The target is a fimbrial protein from Enterobacter.

Target sequence: MIIITPLFSFFASASSSHHLTGGDIHFYGSVVNAPCAIEAQSLHQSVMMDQVRAADFPSRGSWAAPKTFWIKLDNCSNTLFQFASVAFTGSIDANDPQVYKAGFGADSAKGMGIGIFDDKGNLIIPDSVPFSLYPVLDRKSVLYFTAKYRSVSENVVAGDASAAVNFSVIYQ

Starting nanobody, numbered sequentially along the chain: EVQLVESGGGLVQAGGSLRLSCAASGSISSILSMGWYRQAPGKQRVVVASINRGGVIKYSNSVKGRFTISRDNAKNTVYLQMNSLKPEDTAVYYCWLMDSDVKPYWGQGTQVTVSS

Predicted starting complex, target first:
């Protein structure tokens, strides 16, 4: 008796957040002179990247699989600060300091990373002073970004391509 | 407690040069990036140049090719060499630092005035 199990391709997309099976309760708190609060769903979000083939990268440095994501700011007051920018940090790719390492463990993809772009299409350099300015709107503001895969070597090897990225909002 | 002290500002003729420096002192655990912002009168503070801990440098389009950022990691000091200065470069220049906790720090600012 031969049991044929259909293969459902659930590839883990690259993500700027982590998921937990089961739960923690985290009480986040600080008292700061900040114009906005960060919406709770933006603090620990998951971004599901589209599946890509290694063949989708015609050359080293190619970008693929754009995926829009956002950070929401709540309870904003724009009297003292009228703009926000976002710094992103994480494990940087060994071969390309402009992108984050993608993949964990033995079955991870090789030769690719994840880059983050602002809403004007400019690449946001990891661990760097952000150049992007987003207007702070009264009450709520939504900061849009795009994540993309990038080939960082001549040979891209299929596998898990997840990343974890931290962020900080800087008001000015 | 981190303190940033800028120096090197002043008055210069158009086409001239200035070198800004900014020394970070105090309890600095680790630096992710340092940079320079400027604020012209009545305008928002904008980033001019940055350098991260990996040595990756970025410039605003308005200064690319004229300004050079550099960093002395041993002294926790960042520099901005400003060449071919123009009247539109007139602003207060602020040193900026982001530490390993992603906490921002600002200097008091140094005035740069470029006369025609």
């Amino acid at each position: 008796m031969i049991i044929i199990t259909p293969l459902f391709s659930f590839f883990a997309s690259a993500s700027s957040s982590h998921h937990l099976t089961g739960g923690d309760i985290h009480f986040y708190g600080s008292v700061v002179n900040a114009p906005c609060a960060i919406e709770a769903q933006s603090l620990h979000q998951s971004v599901m990247m589209d599946q890509v083939r290694a063949a989708d990268f015609p050359s080293r440095g190619s970008w693929a699989a754009p995926k829009t994501f956002w950070i929401k700011l709540d309870n904003c007051s724009n009297t003292l600060f009228q703009f926000a920018s976002v710094a992103f940090t994480g494990s940087i790719d060994a071969n390309d300091p402009q992108v984050y390492k993608a993949g964990f463990g033995a079955d991870s993809a090789k030769g690719m990373g994840i880059g983050i772009f602002d809403d004007k299409g400019n690449l946001i350099i990891p661990d760097s002073v952000p150049f992007s300015l987003y207007p702070v709107l009264d009450r709520k503001s939504v900061l849009y970004f795009t994540a993309k895969y990038r080939s960082v070597s001549e040979n891209v090897v299929a596998g898990d391509a997840s990343a974890a990225v931290n962020f900080s909002v800087i008001y000015q | 407690e981190v303190q940033l002290v800028e120096s090197g500002g002043g008055l210069v003729q158009a086409g001239g040069s200035l070198r800004l420096s900014c020394a970070a002192s105090g309890s600095i655990s680790s630096i992710l990036s340092m940079g320079w912002y400027r604020q012209a009168p009545g305008k928002q503070r904008v980033v001019v140049a940055s350098i991260n801990r990996g040595g990756v440098i970025k410039y605003s389009n308005s200064v690319k090719g004229r300004f050079t950022i550099s960093r002395d990691n041993a002294k926790n000091t960042v520099y901005l060499q400003m060449n071919s200065l123009k009247p539109e470069d007139t602003a207060v220049y602020y040193c900026w630092l982001m530490d390993s906790d992603v906490k921002p720090y600002w200097g008091q600012g140094t005035q740069v005035t470029v006369s025609s």

Every structure here is computed rather than measured, and each change in binding reflects how a prediction rates that variant's interface.

The first step is G54R, and computationally the nanobody carrying it binds more favorably than the starting design. Gly54, in CDR2, has no lasting contact with the target, whereas the arginine reaches Ile92 and Pro97 in a target loop. Its long aliphatic stem can lie against such nonpolar side chains, although simply replacing a flexible glycine may also help. G54R is kept, and this design becomes the parent, the best so far and the basis for further mutations.

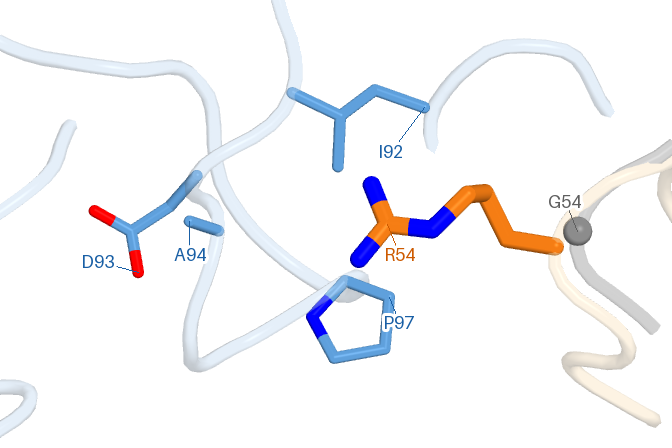
G54R beside the target's Ile92, Asp93, Ala94 and Pro97, with the old side chain in gray, the new one in orange and target residues in blue. Here and below, any dashes link polar atoms that lie close in one sampled model; the text counts only contacts that most of the models share.

Relative to the parent, M98F makes the nanobody a poorer predicted binder. Met98, in CDR3, lies against the target's Ala87, Asp127 and Ser128. The phenylalanine keeps Ala87 and picks up Thr89 but leaves the other two. Nearby, the binder's Ser33 moves its hydrogen bond from the backbone of target Val129 to that of Asp127, and the binder's Ser50 loses its hold on Ser128 and Phe131. The rigid ring seems to sit awkwardly in these particular surroundings, so Met98 stays.

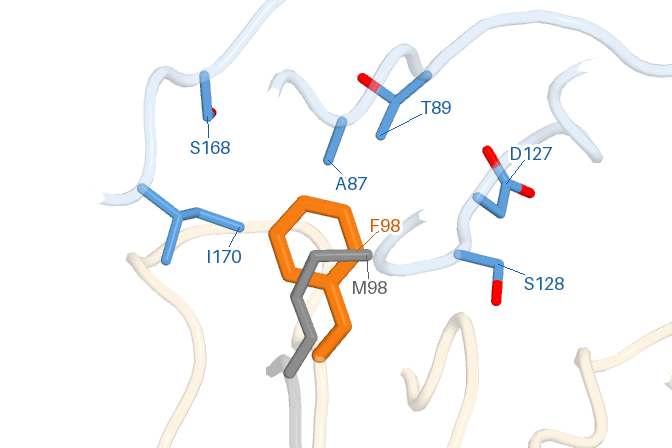
M98F among target residues including Ala87, Thr89, Asp127 and Ser128.

M98I, at the same position, is predicted to be a worse binder than the parent. Where methionine rests firmly on the target, isoleucine only grazes Ala87, Ser128, Val129 and Ile170, and the backbone hydrogen bond from framework Arg45 to the target's Gln172 disappears. A shorter side chain that branches close to the backbone probably lacks the reach needed here. The mutation is dropped.

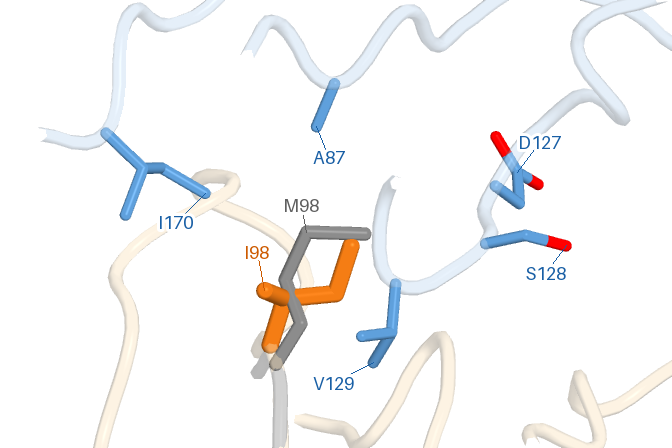
M98I with the target's Ala87, Asp127, Ser128, Val129 and Ile170.

With Y59F+V102L, the prediction shows essentially no change from the parent. Position 59 in CDR2 only skims the target's Phe131, with or without its hydroxyl. In CDR3, Val102 rests on target Ser168, and the leucine adds a backbone hydrogen bond to that residue while spreading to Thr89, Asn166 and Phe167. The contacts do not explain why this wider footprint brings no benefit. Neither mutation is kept.

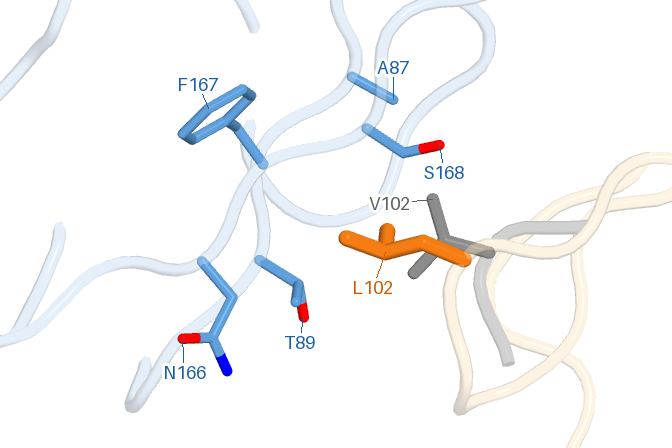
V102L near the target's Thr89, Asn166, Phe167 and Ser168.

Computationally, the nanobody carrying R54D binds far less favorably than the parent. Arg54 lies over the target's Ile92 and Pro97, but with aspartate the model cannot place the binder reliably, so there are no new contacts to inspect. A plausible reading is that a short, negatively charged side chain is unwelcome beside these nonpolar residues and the target's own Asp93. Arg54 remains.

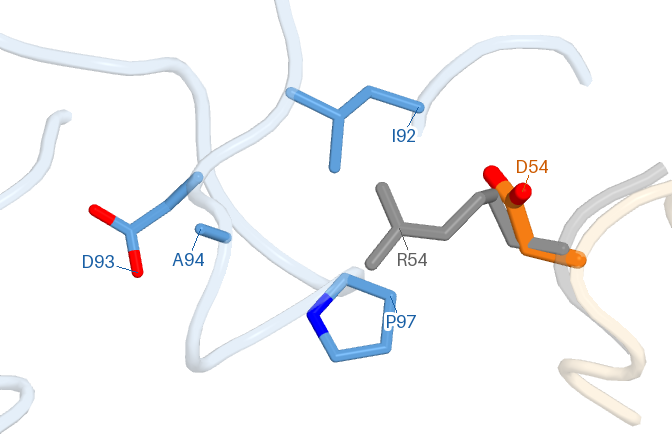
R54D at the target loop bearing Ile92, Asp93, Ala94 and Pro97.

Against the same parent, P104L gives a better predicted binder. Pro104 in CDR3 touches the target's Ile170, and leucine holds that contact while extending to Val129, which the binder's Met98 now meets as well. The polar contacts shift too: binder Ser33 switches its hydrogen bond from the Val129 backbone to that of Asp127, and binder Ser50 gives up its bond to Ser128. The gain likely comes from covering the hydrophobic patch of Val129 and Ile170 more fully. P104L joins G54R in the parent.

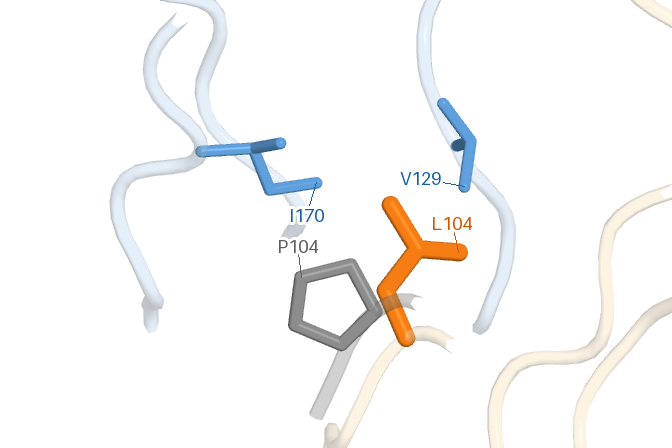
P104L beside the target's Val129 and Ile170.

The next step, M98F+V102P, yields what is predicted to be a better binder than this new parent. The phenylalanine retains the methionine's contacts with target Ala87, Ser128 and Val129 and adds Thr89 and Asp127. Pro102 merely brushes Ser168, on which the valine rested, and the binder's Ser50 recovers its hydrogen bond to Ser128.

M98F was unfavorable earlier, so its setting evidently matters. Proline may shape CDR3 so that the ring seats better, but Leu104 is also new since that attempt, and the contributions cannot be separated. Both mutations are carried forward.

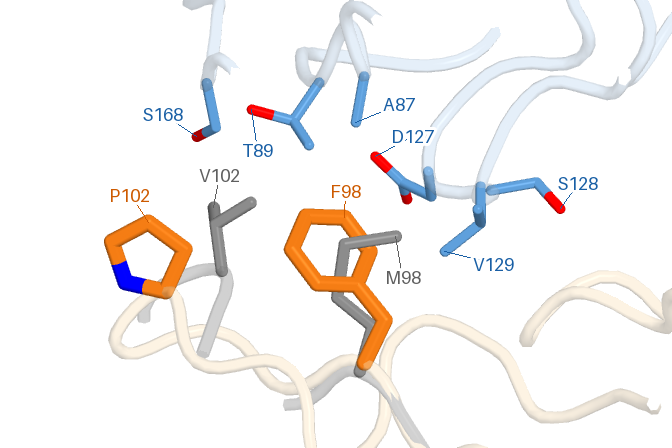
M98F+V102P with the target's Ala87, Thr89, Asp127, Ser128, Val129 and Ser168.

For F98V, the model reports a large regression from the parent. Phe98 spans the target surface from Ala87 and Thr89 across to Asp127, Ser128 and Val129, while the valine variant settles into no dependable binding arrangement. Valine is hydrophobic too, but presumably much too short to bridge that distance. Phe98 stays.

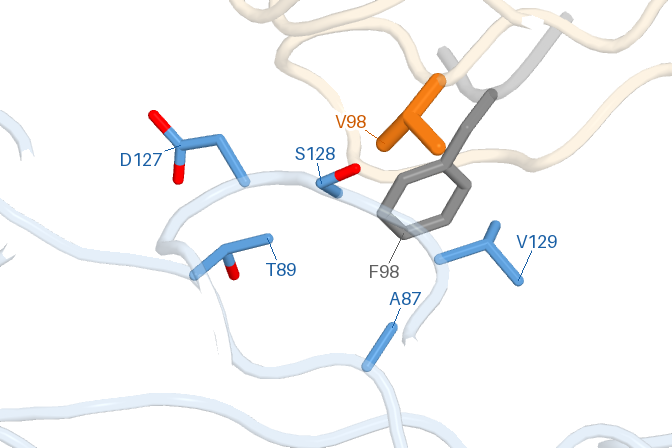
F98V facing the target's Ala87, Thr89, Asp127, Ser128 and Val129.

The nanobody carrying F98I is computed to bind far less favorably than the parent. Isoleucine still meets the target's Ser128 and Val129 but lets go of Ala87, Thr89 and Asp127. Its neighbors in the binder loosen as well, with Ser33 drawing away from Ser128, Ser50 from Phe131 and Leu104 from Val129. Isoleucine has now fallen short of both methionine and phenylalanine, which suggests that reach and shape count for more here than hydrophobicity alone. The parent is unchanged.

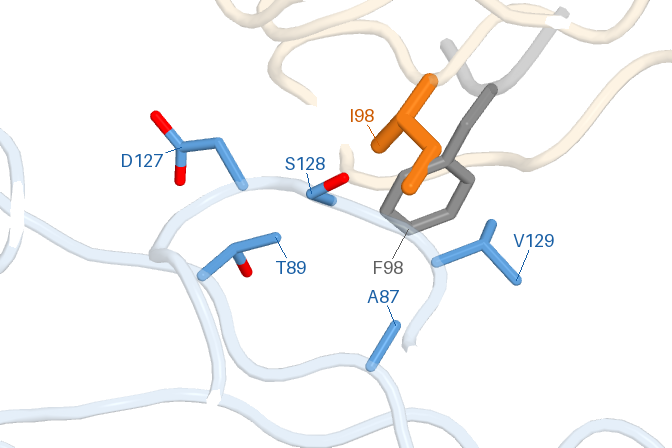
F98I and the target's Ala87, Thr89, Asp127, Ser128 and Val129.

Relative to the parent, V56F+K58I makes a poorer predicted binder. Both positions are in CDR2. Phe56 keeps the valine's contacts with target Pro97 and Ile125 and adds Gln98. Ile58 still meets Phe131 and gains Ile125, but it cannot supply the lysine's hydrogen bond to the Leu123 backbone. The binder's Arg53 finds a new bond to the backbone of target Gly90, while Ser50 loses Ser128 and Phe131 and Ser33 slips off Ser128. The added nonpolar contact may not repay these losses, though either mutation could be responsible. Both are discarded.

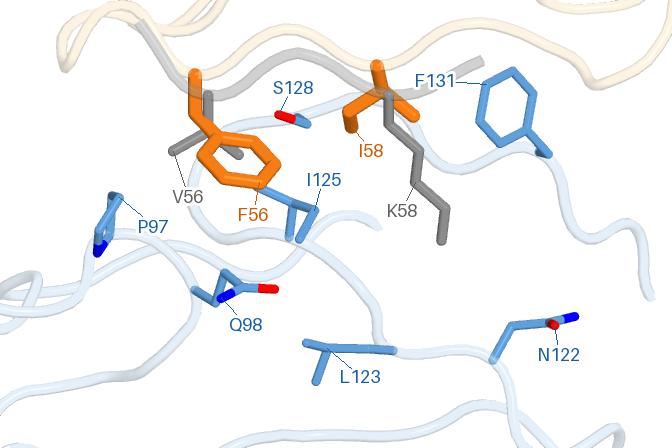
V56F+K58I among target residues including Pro97, Gln98, Leu123, Ile125 and Phe131.

S33A+L104R is predicted to be a much worse binder than the parent, and the model finds no trustworthy placement for it. Ser33, in CDR1, hydrogen bonds to the backbone of target Asp127 and leans on Ser128, while Leu104 covers Val129 and Ile170. Alanine removes a hydroxyl, and arginine brings a charge to a hydrophobic patch. Either could be costly, and the pair does not tell us which. Neither is kept.

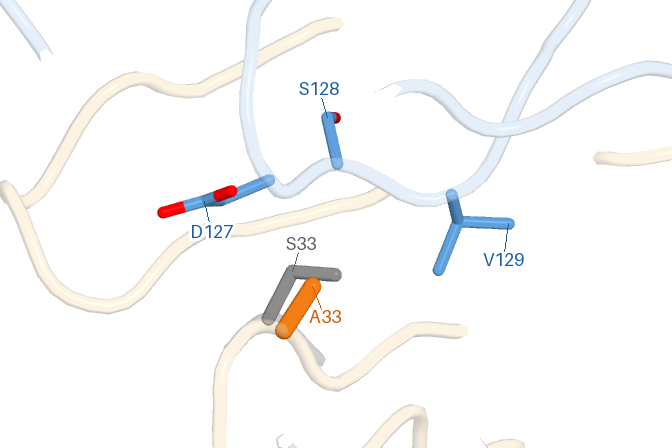
S33A next to the target's Asp127, Ser128 and Val129.

With N52D+F98W, the prediction is a steep decline from the parent, again leaving the docking uncertain. Asn52 in CDR2 hydrogen bonds to the backbone of target Pro126. Aspartate cannot donate to that carbonyl, and it brings negative charge near the target's Asp127. Tryptophan, meanwhile, may be too bulky for the space Phe98 occupies. Both explanations are inferences, since neither mutation is tested alone, and the pair is dropped.

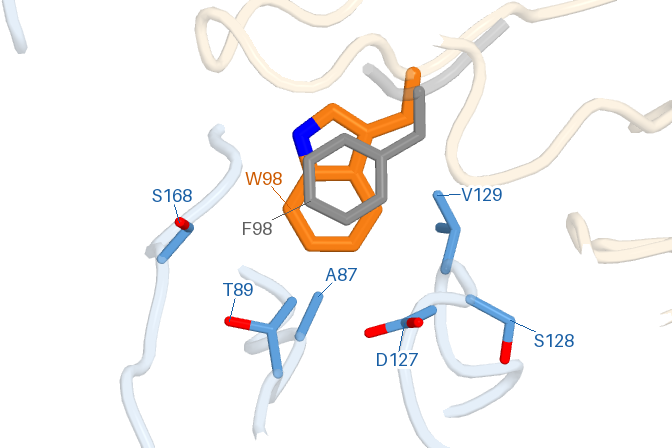
F98W among target residues including Ala87, Thr89, Asp127, Ser128 and Val129.

Computationally, the nanobody carrying R54A binds comparably to the parent. In this parent, Arg54 lies on the target's Ile92 and Pro97 and also hydrogen bonds to the backbone of Asp93 and Ala94. Alanine loses those bonds and makes only glancing contact with Ile92 and Pro97, so the arginine's interactions appear dispensable at this stage. The earlier gain may have owed something to replacing glycine, and the penalty for aspartate looks more like a matter of its charge than of losing arginine. With nothing gained, Arg54 is retained.

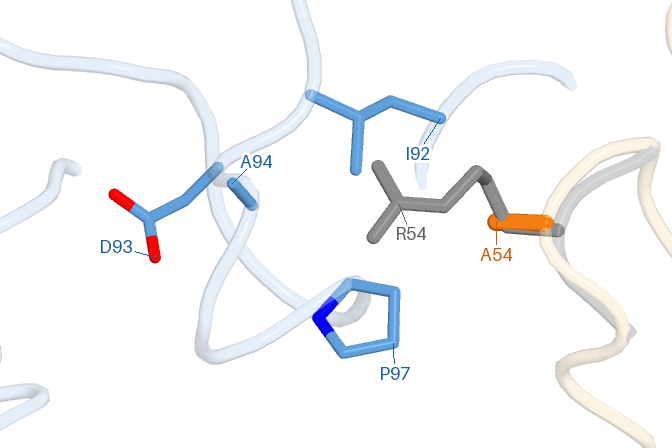
R54A near the target's Ile92, Asp93, Ala94 and Pro97.

Compared with the parent, R53F makes the nanobody a far poorer predicted binder. Arg53 in CDR2 forms a salt bridge with the target's Asp127. Phenylalanine lies against that aspartate but offers no countercharge, and the neighboring Arg54 loses its hydrogen bonds to the backbone of target Asp93 and Ala94. Since R54A gives up those same bonds at little cost, the missing salt bridge is the likelier cause. Arg53 stays.

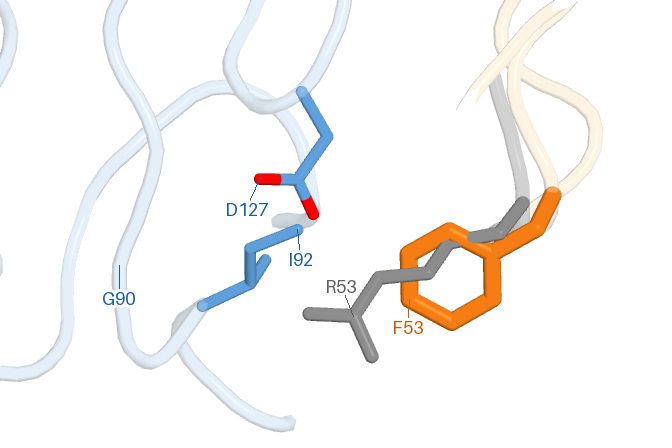
R53F with the target's Gly90, Ile92 and Asp127.

Y59H is predicted to be a neutral change. Histidine, like the tyrosine it replaces, has only marginal contact with the target's Phe131. Together with the earlier variant containing Y59F, this suggests that the identity of the ring matters little at the rim of the interface. Tyr59 is retained.

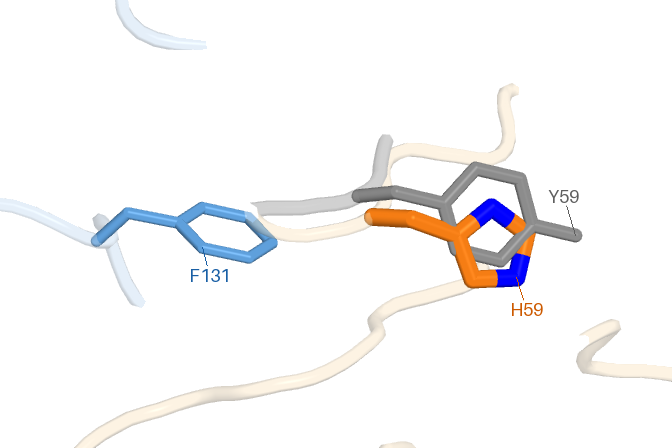
Y59H beside the target's Phe131.

The best design overall carries G54R+M98F+V102P+P104L. It is predicted to bind far better than the starting nanobody, and its interface is modelled with confidence.

Final sequence: EVQLVESGGGLVQAGGSLRLSCAASGSISSILSMGWYRQAPGKQRVVVASINRRGVIKYSNSVKGRFTISRDNAKNTVYLQMNSLKPEDTAVYYCWLFDSDPKLYWGQGTQVTVSS

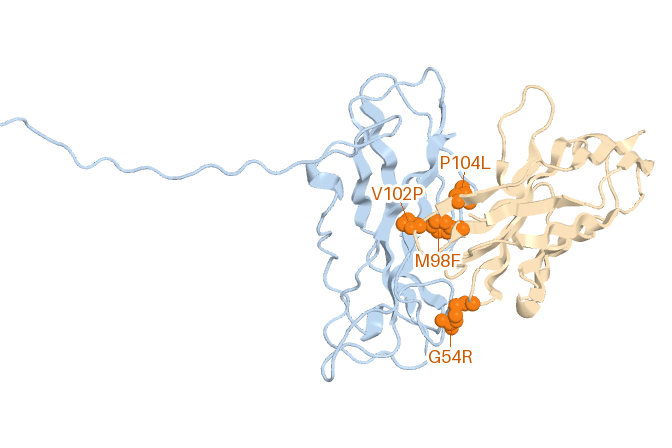
The whole final complex, with the target in pale blue, the binder in pale orange and the side chains that differ from the start as orange spheres.

The predictions favor a binder that combines polar contacts along the target loop from Leu123 to Phe131 with nonpolar cover of the adjoining strands. Binder position 53 wants a positive partner for the target's Asp127. Position 98 does best with phenylalanine, reaching from Ala87 and Thr89 to Val129, but that advantage is seen only alongside Pro102 and Leu104. Position 104 favors leucine over proline, covering the target's Val129 and Ile170. The hydrogen bonding side chains of the binder's Ser33, Ser50, Asn52 and Lys58 seem worth preserving, although none is tested alone. Position 54 accepts arginine or alanine, and position 59 tolerates other rings.

The clearest things to avoid in the binder are valine or isoleucine at 98, aspartate at 54 and trading Arg53 for a nonpolar ring. Paired mutations also argue, less firmly, against a charge at 104, an acid at 52, tryptophan at 98 and making 56 and 58 more hydrophobic together.